# Recognition of a Lacal_2735 family protein by a nanobody

The target was a Lacal_2735 family protein from Gammaproteobacteria. Its site was a largely helical surface that mixed hydrophobic side chains with polar and charged ones. The binder was a nanobody (VHH) of 116 residues.

Target sequence: MNHTHSGYVRIATITLLSVLSMFSFLKSNPTQKLKKQHSMLLEQAMQAQRRGDIRTYSRLTAEAEEIYTKIKNLSSE

Starting nanobody: QVQLQESGGGLVQPGGSLRLSCAASGDVSSILVMGWYRQSPGKQRELVATISREGNKNHVYSVKGRFTISRENAKNAWYLQMNSLKPEDTGVYYCHALISRRGVSWGQGTQVTVSS

The two are predicted to dock like this:
Amino acid sequence: MNHTHSGYVRIATITLLSVLSMFSFLKSNPTQKLKKQHSMLLEQAMQAQRRGDIRTYSRLTAEAEEIYTKIKNLSSE
Amino acid sequence: QVQLQESGGGLVQPGGSLRLSCAASGDVSSILVMGWYRQSPGKQRELVATISREGNKNHVYSVKGRFTISRENAKNAWYLQMNSLKPEDTGVYYCHALISRRGVSWGQGTQVTVSS
């Protein structure tokens, strides 16, 4: 008569708390999301410049500037 | 922070030449790409040329063969050599830096007027 009830509850509790913690972190830290988007735009702009795609470079750098302004405004509040 | 200051603008006749300069100060090592933009009256600011840290140059078709972007590493300076100038090249020219981790930086602009 071996029961693993304690093992199931512990595993499920830890997994659920980890998921809830991740969602809470993402909801409460919009500046981090913007910083990641900003970094990705800069990398894509660099790649566009290297391949001579001037139109894409110009668009991506303008988008990066907009995102940076949002990050700066949130940081100054 | 990176600060950019343009110079070299002015009034010139069609067919003439100008050399624009952009001096950079501050965290210059963070500059990934330098560029020149221009804005004609009533129009949106448009890219003219770029140069990467590695020296890779791009020019928009309308200035290709007439304008040349360049860099002088020892002076933290970038240039736009403008030859065979046309009235359509009239506008305010801005130096622009793509900067790691921060996005972009702009100069204040220098006026170029091509008129007879």
């Amino acid at each position: 008569m071996n029961h693993t009830h304690s093992g199931y509850v512990r595993i499920a509790t830890i997994t659920l708390l980890s998921v809830l913690s991740m969602f809470s972190f993402l909801k409460s830290n919009p500046t981090q999301k913007l910083k990641k988007q900003h970094s990705m735009l800069l990398e894509q702009a660099m790649q566009a410049q290297r391949r001579g795609d001037i139109r894409t470079y110009s668009r991506l750098t303008a988008e990066a500037e907009e995102i940076y302004t949002k990050i700066k405004n949130l940081s100054s509040e | 922070q990176v600060q950019l200051q343009e110079s070299g603008g002015g009034l010139v006749q069609p067919g003439g030449s100008l050399r624009l300069s952009c001096a950079a100060s501050g965290d210059v090592s963070s500059i990934l790409v330098m560029g020149w933009y221009r804005q004609s009256p009533g129009k949106q600011r448009e890219l003219v040329a770029t140069i990467s840290r590695e020296g890779n140059k791009n020019h928009v078709y309308s200035v290709k063969g007439r304008f040349t972007i360049s860099r002088e590493n020892a002076k933290n300076a970038w240039y736009l050599q403008m030859n065979s100038l046309k009235p359509e090249d009239t506008g305010v020219y801005y130096c622009h830096a793509l900067i790691s981790r921060r996005g972009v930086s702009w100069g204040q602009g220098t006026q170029v007027t091509v008129s007879s």

Binding was never measured; structures and outcomes alike were computed predictions. Residues are numbered sequentially along each chain, not by an antibody scheme, and every replacement was in the binder.

At the start, Leu32 and Val33 of the binder's first hypervariable loop, CDR1, rested on target Met46. In CDR2, Thr50, Asn56 and Asn58 hydrogen-bonded to target Gln49. CDR3 covered target Leu42, Tyr57, Thr61, Glu65 and Tyr68. From the framework, Leu47 and Val60 met target Ile54, and Trp106 hydrogen-bonded to target Glu65. This design was the first running best.

## 1. R102I+G103K

For R102I+G103K, the predicted call was weaker binding. In CDR3, Arg102 had lain against target Tyr68. Lys103 took over that contact, while Ile102 made a backbone hydrogen bond to target His38, and binder Leu98 left target Thr61. The rearranged loop apparently gave up more than it gained, and the starting design was kept.

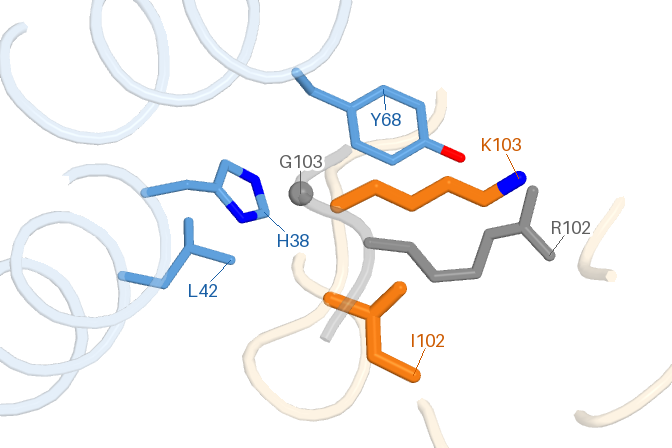
R102I+G103K with target His38, Leu42 and Tyr68; old side chains are gray, new ones orange and target residues blue. Dashes in these pictures mark polar contacts in a single prediction; the text goes by what most predictions agree on, which may be fewer bonds.

## 2. V33L+R102E

The computed output for V33L+R102E was impaired binding. Leu33 retained valine's contacts with target Met46, Gln49 and Tyr57, and Glu102 still lay against target Tyr68. The contacts thus offered no explanation, although altered branching or reversed charge may have mattered. Neither replacement was retained.

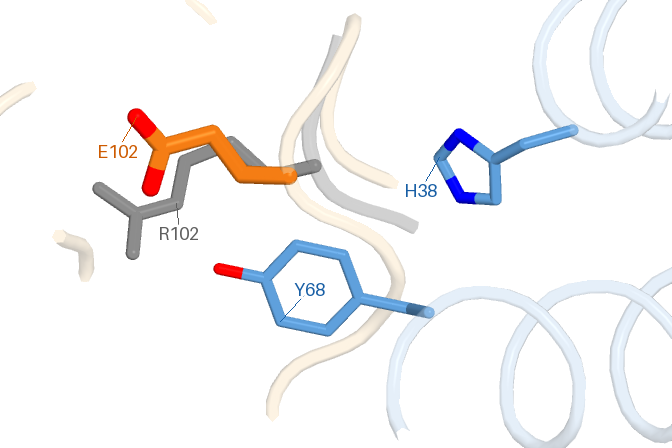
R102E beside target His38 and Tyr68.

## 3. H96Y+G103D

H96Y+G103D made the nanobody a far poorer binder in the prediction. In CDR3, His96 had only grazed target Tyr57 and Thr61, as Gly103 had target His38. The mutant could not be placed reliably on the target and was discarded. A larger ring or the loss of a flexible glycine might have distorted the loop.

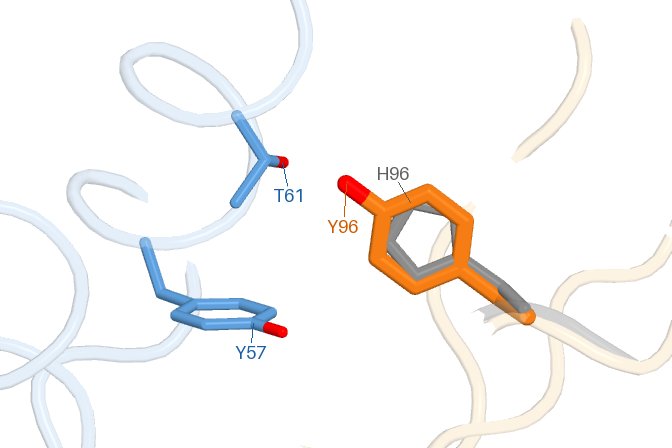
H96Y, laid onto the earlier design's pose, with target Tyr57 and Thr61.

## 4. I99L+V104M

Should I99L+V104M be made, recognition of the target was expected to improve. Leu99, like the isoleucine before it, merely brushed target Leu42. Further along CDR3, Val104 had touched target Glu65, whereas Met104 reached Ala64 as well. A longer, flexible nonpolar chain plausibly followed the helix surface better, although neither replacement was tested alone. The mutant became the running best.

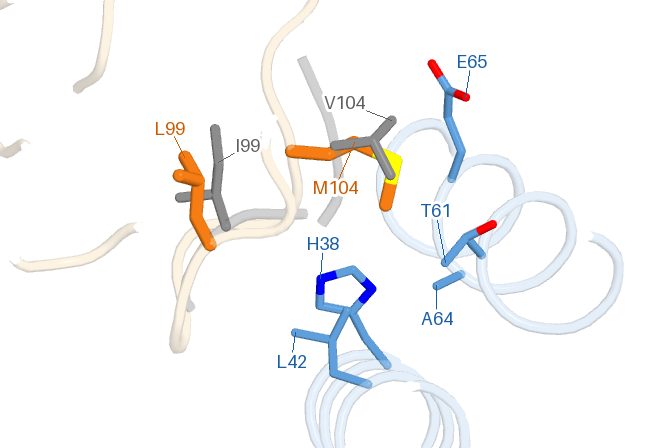
I99L+V104M with target His38, Leu42, Thr61, Ala64 and Glu65.

## 5. N58K+M104R

In the presence of N58K+M104R, modelled binding appeared greatly diminished. Lys58 in CDR2 stayed against target Gly52 and Ile54 but lacked asparagine's hydrogen bond to the Gln49 backbone. Arg104 formed a salt bridge with target Glu65 and gave up Ala64, while binder Trp106 lost its hydrogen bond to that glutamate. The new ion pair evidently could not offset these and other losses, and the mutant was dropped.

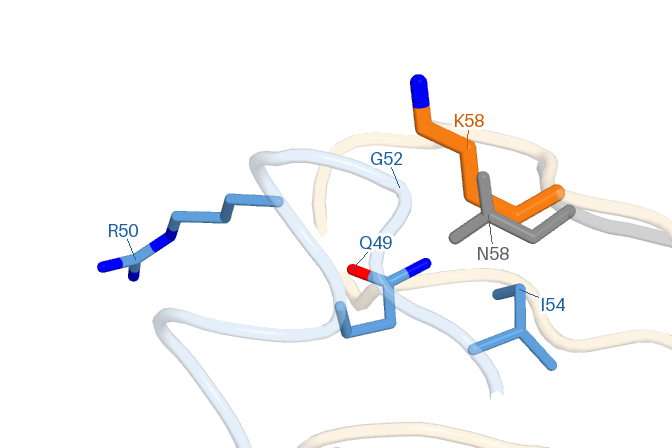
N58K with target Gln49, Arg50, Gly52 and Ile54.

## 6. L32F+I51L

For L32F+I51L, the predicted call was no appreciable difference. Phe32 rested on target Met46 as leucine had, and position 51 in CDR2 remained marginal to target Gln49. Binder Thr50 gained packing against Gln49, while Val33 left target Met46 and Asn56 lost hydrogen bonds to the target backbone. These shifts seemed to balance, and the running best was unchanged.

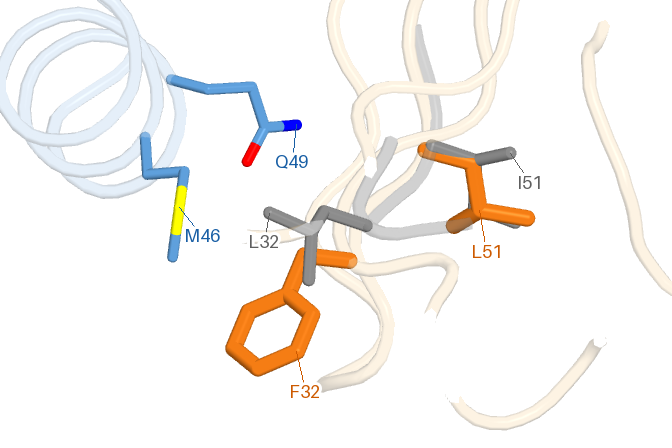
L32F+I51L near target Met46 and Gln49.

## 7. T50Y+S52D

The computed output for T50Y+S52D was severely impaired binding. Thr50 in CDR2 had hydrogen-bonded to target Gln49 and leaned on Tyr57, a dual role suited to threonine's hydroxyl and methyl groups. Binder Ser52 had only skimmed that glutamine. No dependable complex emerged, perhaps because tyrosine was too bulky or aspartate too costly to desolvate. Both were rejected.

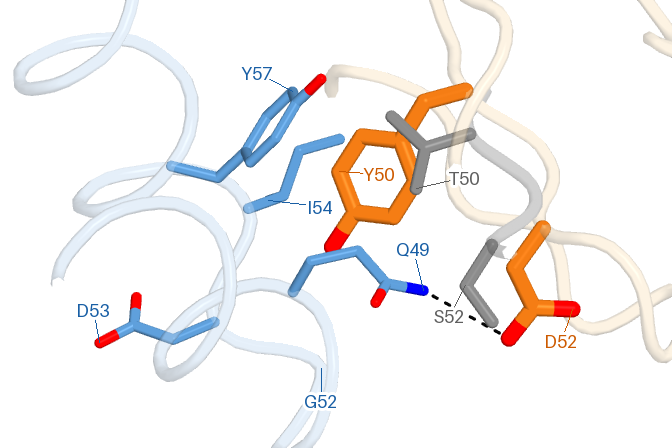
T50Y+S52D with target Gln49, Gly52, Asp53, Ile54 and Tyr57.

## 8. T50K+R102D

T50K+R102D was predicted to make the nanobody bind far worse. It again removed the threonine that engaged target Gln49 and Tyr57, and reversed the charge of binder Arg102, by now only in glancing contact with target Tyr68. The mutant's placement was uncertain, so crowding by the long, charged lysine remained a conjecture. The running best stood.

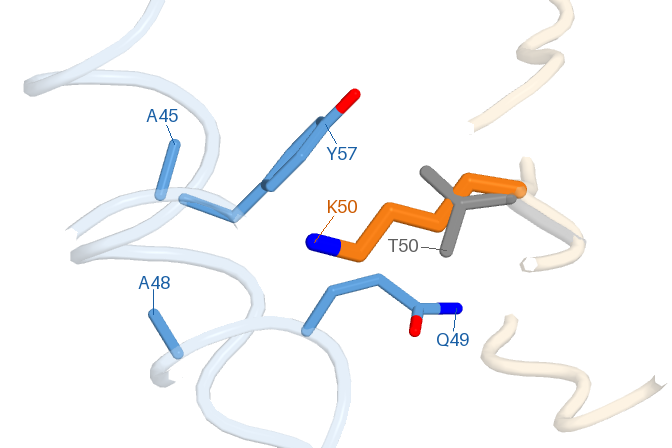
T50K, laid onto the earlier design's pose, with target Ala45, Ala48, Gln49 and Tyr57.

## 9. N56D+G103A

Were N56D+G103A made, recognition was expected to deteriorate. Asp56 kept its main-chain hydrogen bond to target Gln49 but lost those to the backbone of Gln49 and Arg50, consistent with a carboxylate lacking asparagine's donor group. In the running best, the Gly103 backbone bonded to target His38; Ala103 only grazed His38 and Leu42. Despite a new hydrogen bond from binder Arg102 to target Ser39, the mutant was set aside.

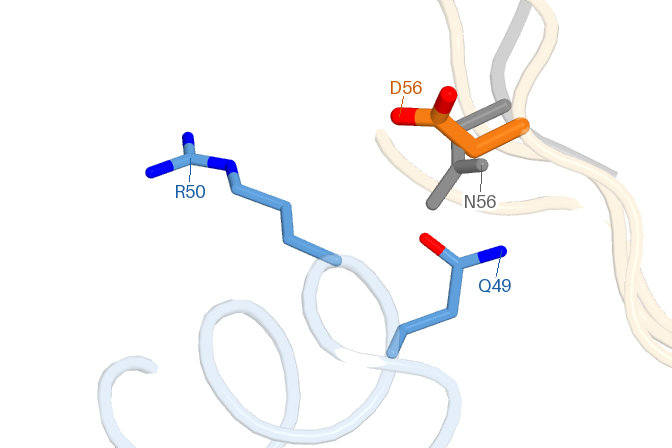
N56D beside target Gln49 and Arg50.

## 10. V33P+S52H

With V33P+S52H present, predicted binding appeared much diminished. Pro33 held on to target Met46 and Tyr57 but lost Gln49, while His52 pressed on target Gln49 and Arg50, where serine had scarcely reached. Proline may have strained CDR1, or histidine crowded CDR2. Neither was carried forward.

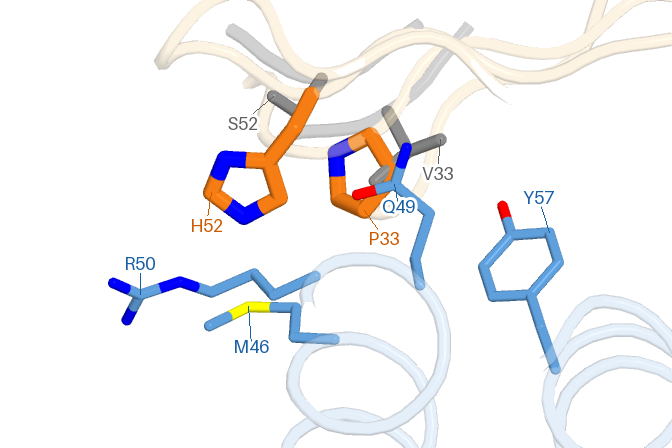
V33P+S52H with target Met46, Gln49, Arg50 and Tyr57.

## 11. N58W+L98G

For N58W+L98G, the predicted call was far weaker binding. Asn58 had bonded to the backbone of target Gln49 beside Gly52 and Ile54, and Leu98 in CDR3 had covered target Leu42 and Tyr57. Either a bulky indole in place of the amide or the loss of leucine's hydrophobic surface could explain why no convincing arrangement was found. The mutant was discarded.

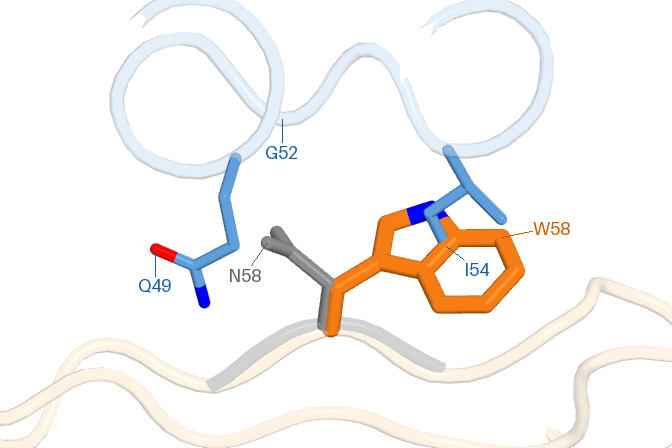
N58W, laid onto the earlier design's pose, with target Gln49, Gly52 and Ile54.

## 12. S52R+L99V

The computed output for S52R+L99V was strongly impaired binding. Ser52 and Leu99 had only brushed target Gln49 and Leu42, respectively, so their contacts hardly explained why the mutant lacked a well-defined position. An arginine near target Arg50 might have met both crowding and repulsion. The running best was retained.

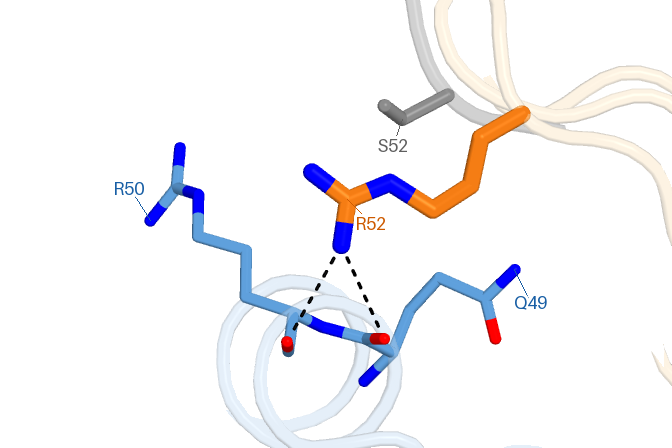
S52R near target Gln49 and Arg50.

## 13. V33I+R101P

V33I+R101P made the nanobody a better binder in the prediction. Ile33 preserved the contacts with target Met46, Gln49 and Tyr57, adding a carbon while keeping valine's β-branch. Arg101 in CDR3 had no persistent partner, but the Pro101 backbone hydrogen-bonded to target Ser39. Binder Met104 spread onto target His38 and Tyr68, although framework Leu47 left target Ile54 and Ser58. Fuller packing or a stiffer loop may have helped, and both replacements joined the running best.

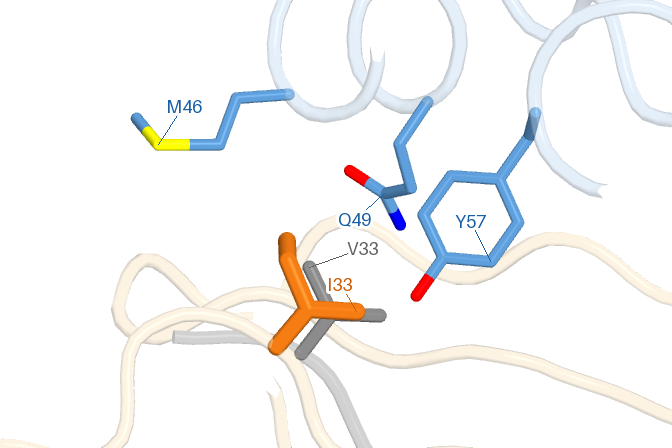
V33I with target Met46, Gln49 and Tyr57.

## 14. L32D+K57A

Should L32D+K57A be made, recognition was expected to deteriorate sharply. Leu32 had rested on target Met46, and Lys57 in CDR2 had skimmed target Gln49; neither new residue held a lasting contact. The nanobody shifted, its Asn56 losing hydrogen bonds to target Gln49 and its Val60 leaving target Ile54. The two replacements' effects could not be separated, and the mutant was dropped.

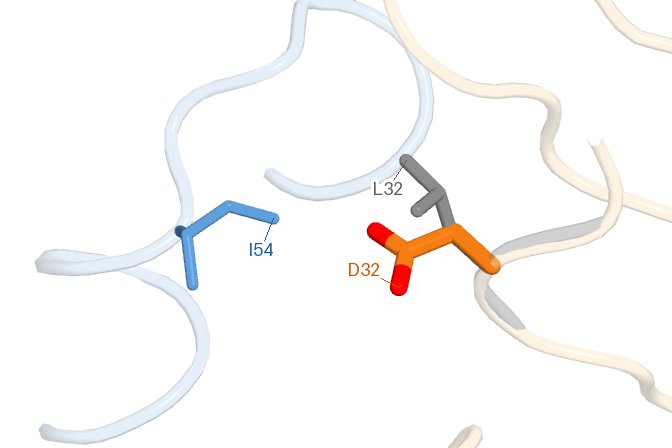
L32D with target Ile54, the old binder laid onto the new pose.

## 15. S29F+L32D

In the presence of S29F+L32D, modelled binding appeared enhanced. This time Asp32 stayed against target Met46 and formed a salt bridge with Arg50. Binder Glu54 also paired with that arginine, Ser52 settled against it, and Leu98 reached target Met46. Binder Asn56 and Val60 lost the same contacts as in the preceding mutant.

Position 29 in CDR1 had no stable target partner before or after, leaving its role unexplained. The opposite outcomes with Asp32 suggested that its value depended on gaining Phe29, keeping Lys57, or both. The mutant became the running best.

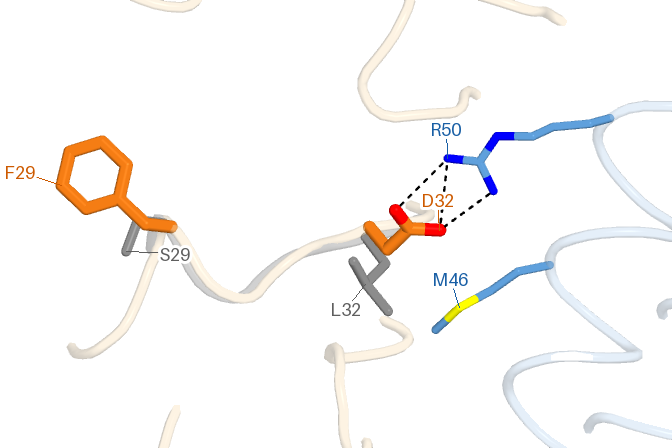
S29F+L32D with target Met46 and Arg50.

## 16. R53G+R102G

For R53G+R102G, the predicted call was much weaker binding. Arg53 in CDR2 had lightly touched target Arg50, while Arg102 had lain along target Lys35 and His38 despite the lysine's like charge. Removing both arginines left no reliable complex. Lost packing or looser loops probably outweighed any relief of repulsion, and neither glycine was kept.

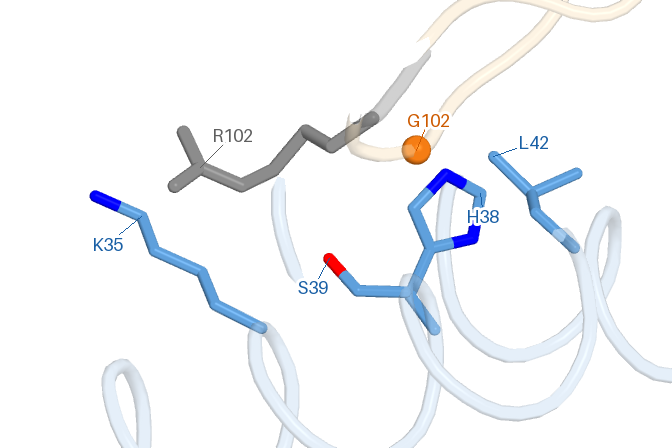
R102G, laid onto the earlier design's pose, with target Lys35, His38, Ser39 and Leu42.

## 17. S52T+G103A

The computed output for S52T+G103A was greatly impaired binding. Ser52 had sat against target Arg50, and the Gly103 backbone had bonded to target His38. Each replacement added only a methyl group, yet the mutant could not be positioned with confidence, suggesting tight limits on space or backbone shape at one or both positions. It was rejected.

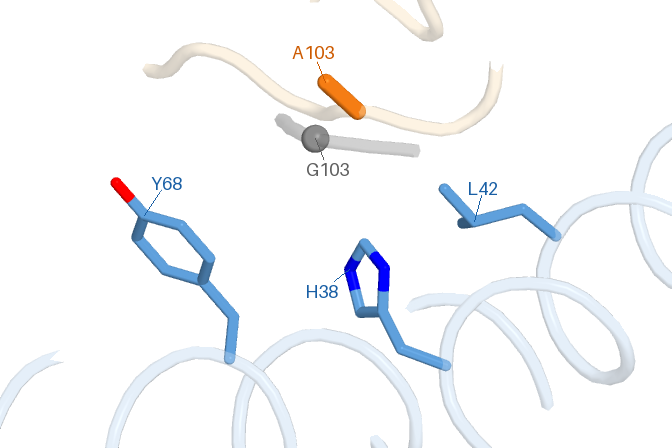
G103A with target His38, Leu42 and Tyr68.

## The final design and the target's preferences

The overall best was mutant 15, which carried S29F+L32D+V33I+I99L+R101P+V104M. It was predicted to bind far better than the starting design, with a confidently modelled interface.

Final nanobody: QVQLQESGGGLVQPGGSLRLSCAASGDVFSIDIMGWYRQSPGKQRELVATISREGNKNHVYSVKGRFTISRENAKNAWYLQMNSLKPEDTGVYYCHALLSPRGMSWGQGTQVTVSS

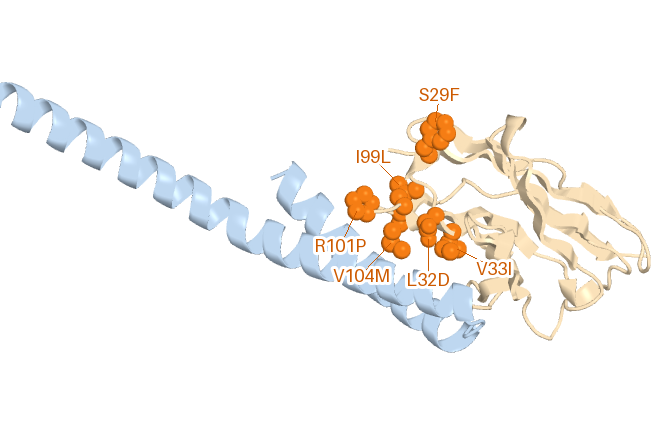
The whole final complex, with the target pale blue, the binder pale orange and side chains that differ from the start as orange spheres.

The predictions favored a hydrophobic center over target Leu42, Met46 and Tyr57, supplied by the binder's β-branched Ile33 and by Leu98. Beside it, a long, flexible Met104 spanned target His38, Leu42, Thr61, Ala64, Glu65 and Tyr68. Compact polar residues, binder Thr50, Asn56 and Asn58, suited target Gln49, while acidic Asp32 and Glu54 suited target Arg50, in a binder that also had Phe29 and Lys57. The backbones of binder Pro101 and Gly103 bonded to target Ser39 and His38, and framework Trp106 to target Glu65.

The predictions disfavored mutants that enlarged binder Ser52 or Gly103, put bulky or charged residues at 50 or 58, replaced Arg102, or stripped the side chain from Leu98. Leucine or proline at 33, aspartate at 56 and arginine at 104 also accompanied losses. Because replacements always came in pairs, each single-position preference remained an inference, strongest where different mutants agreed.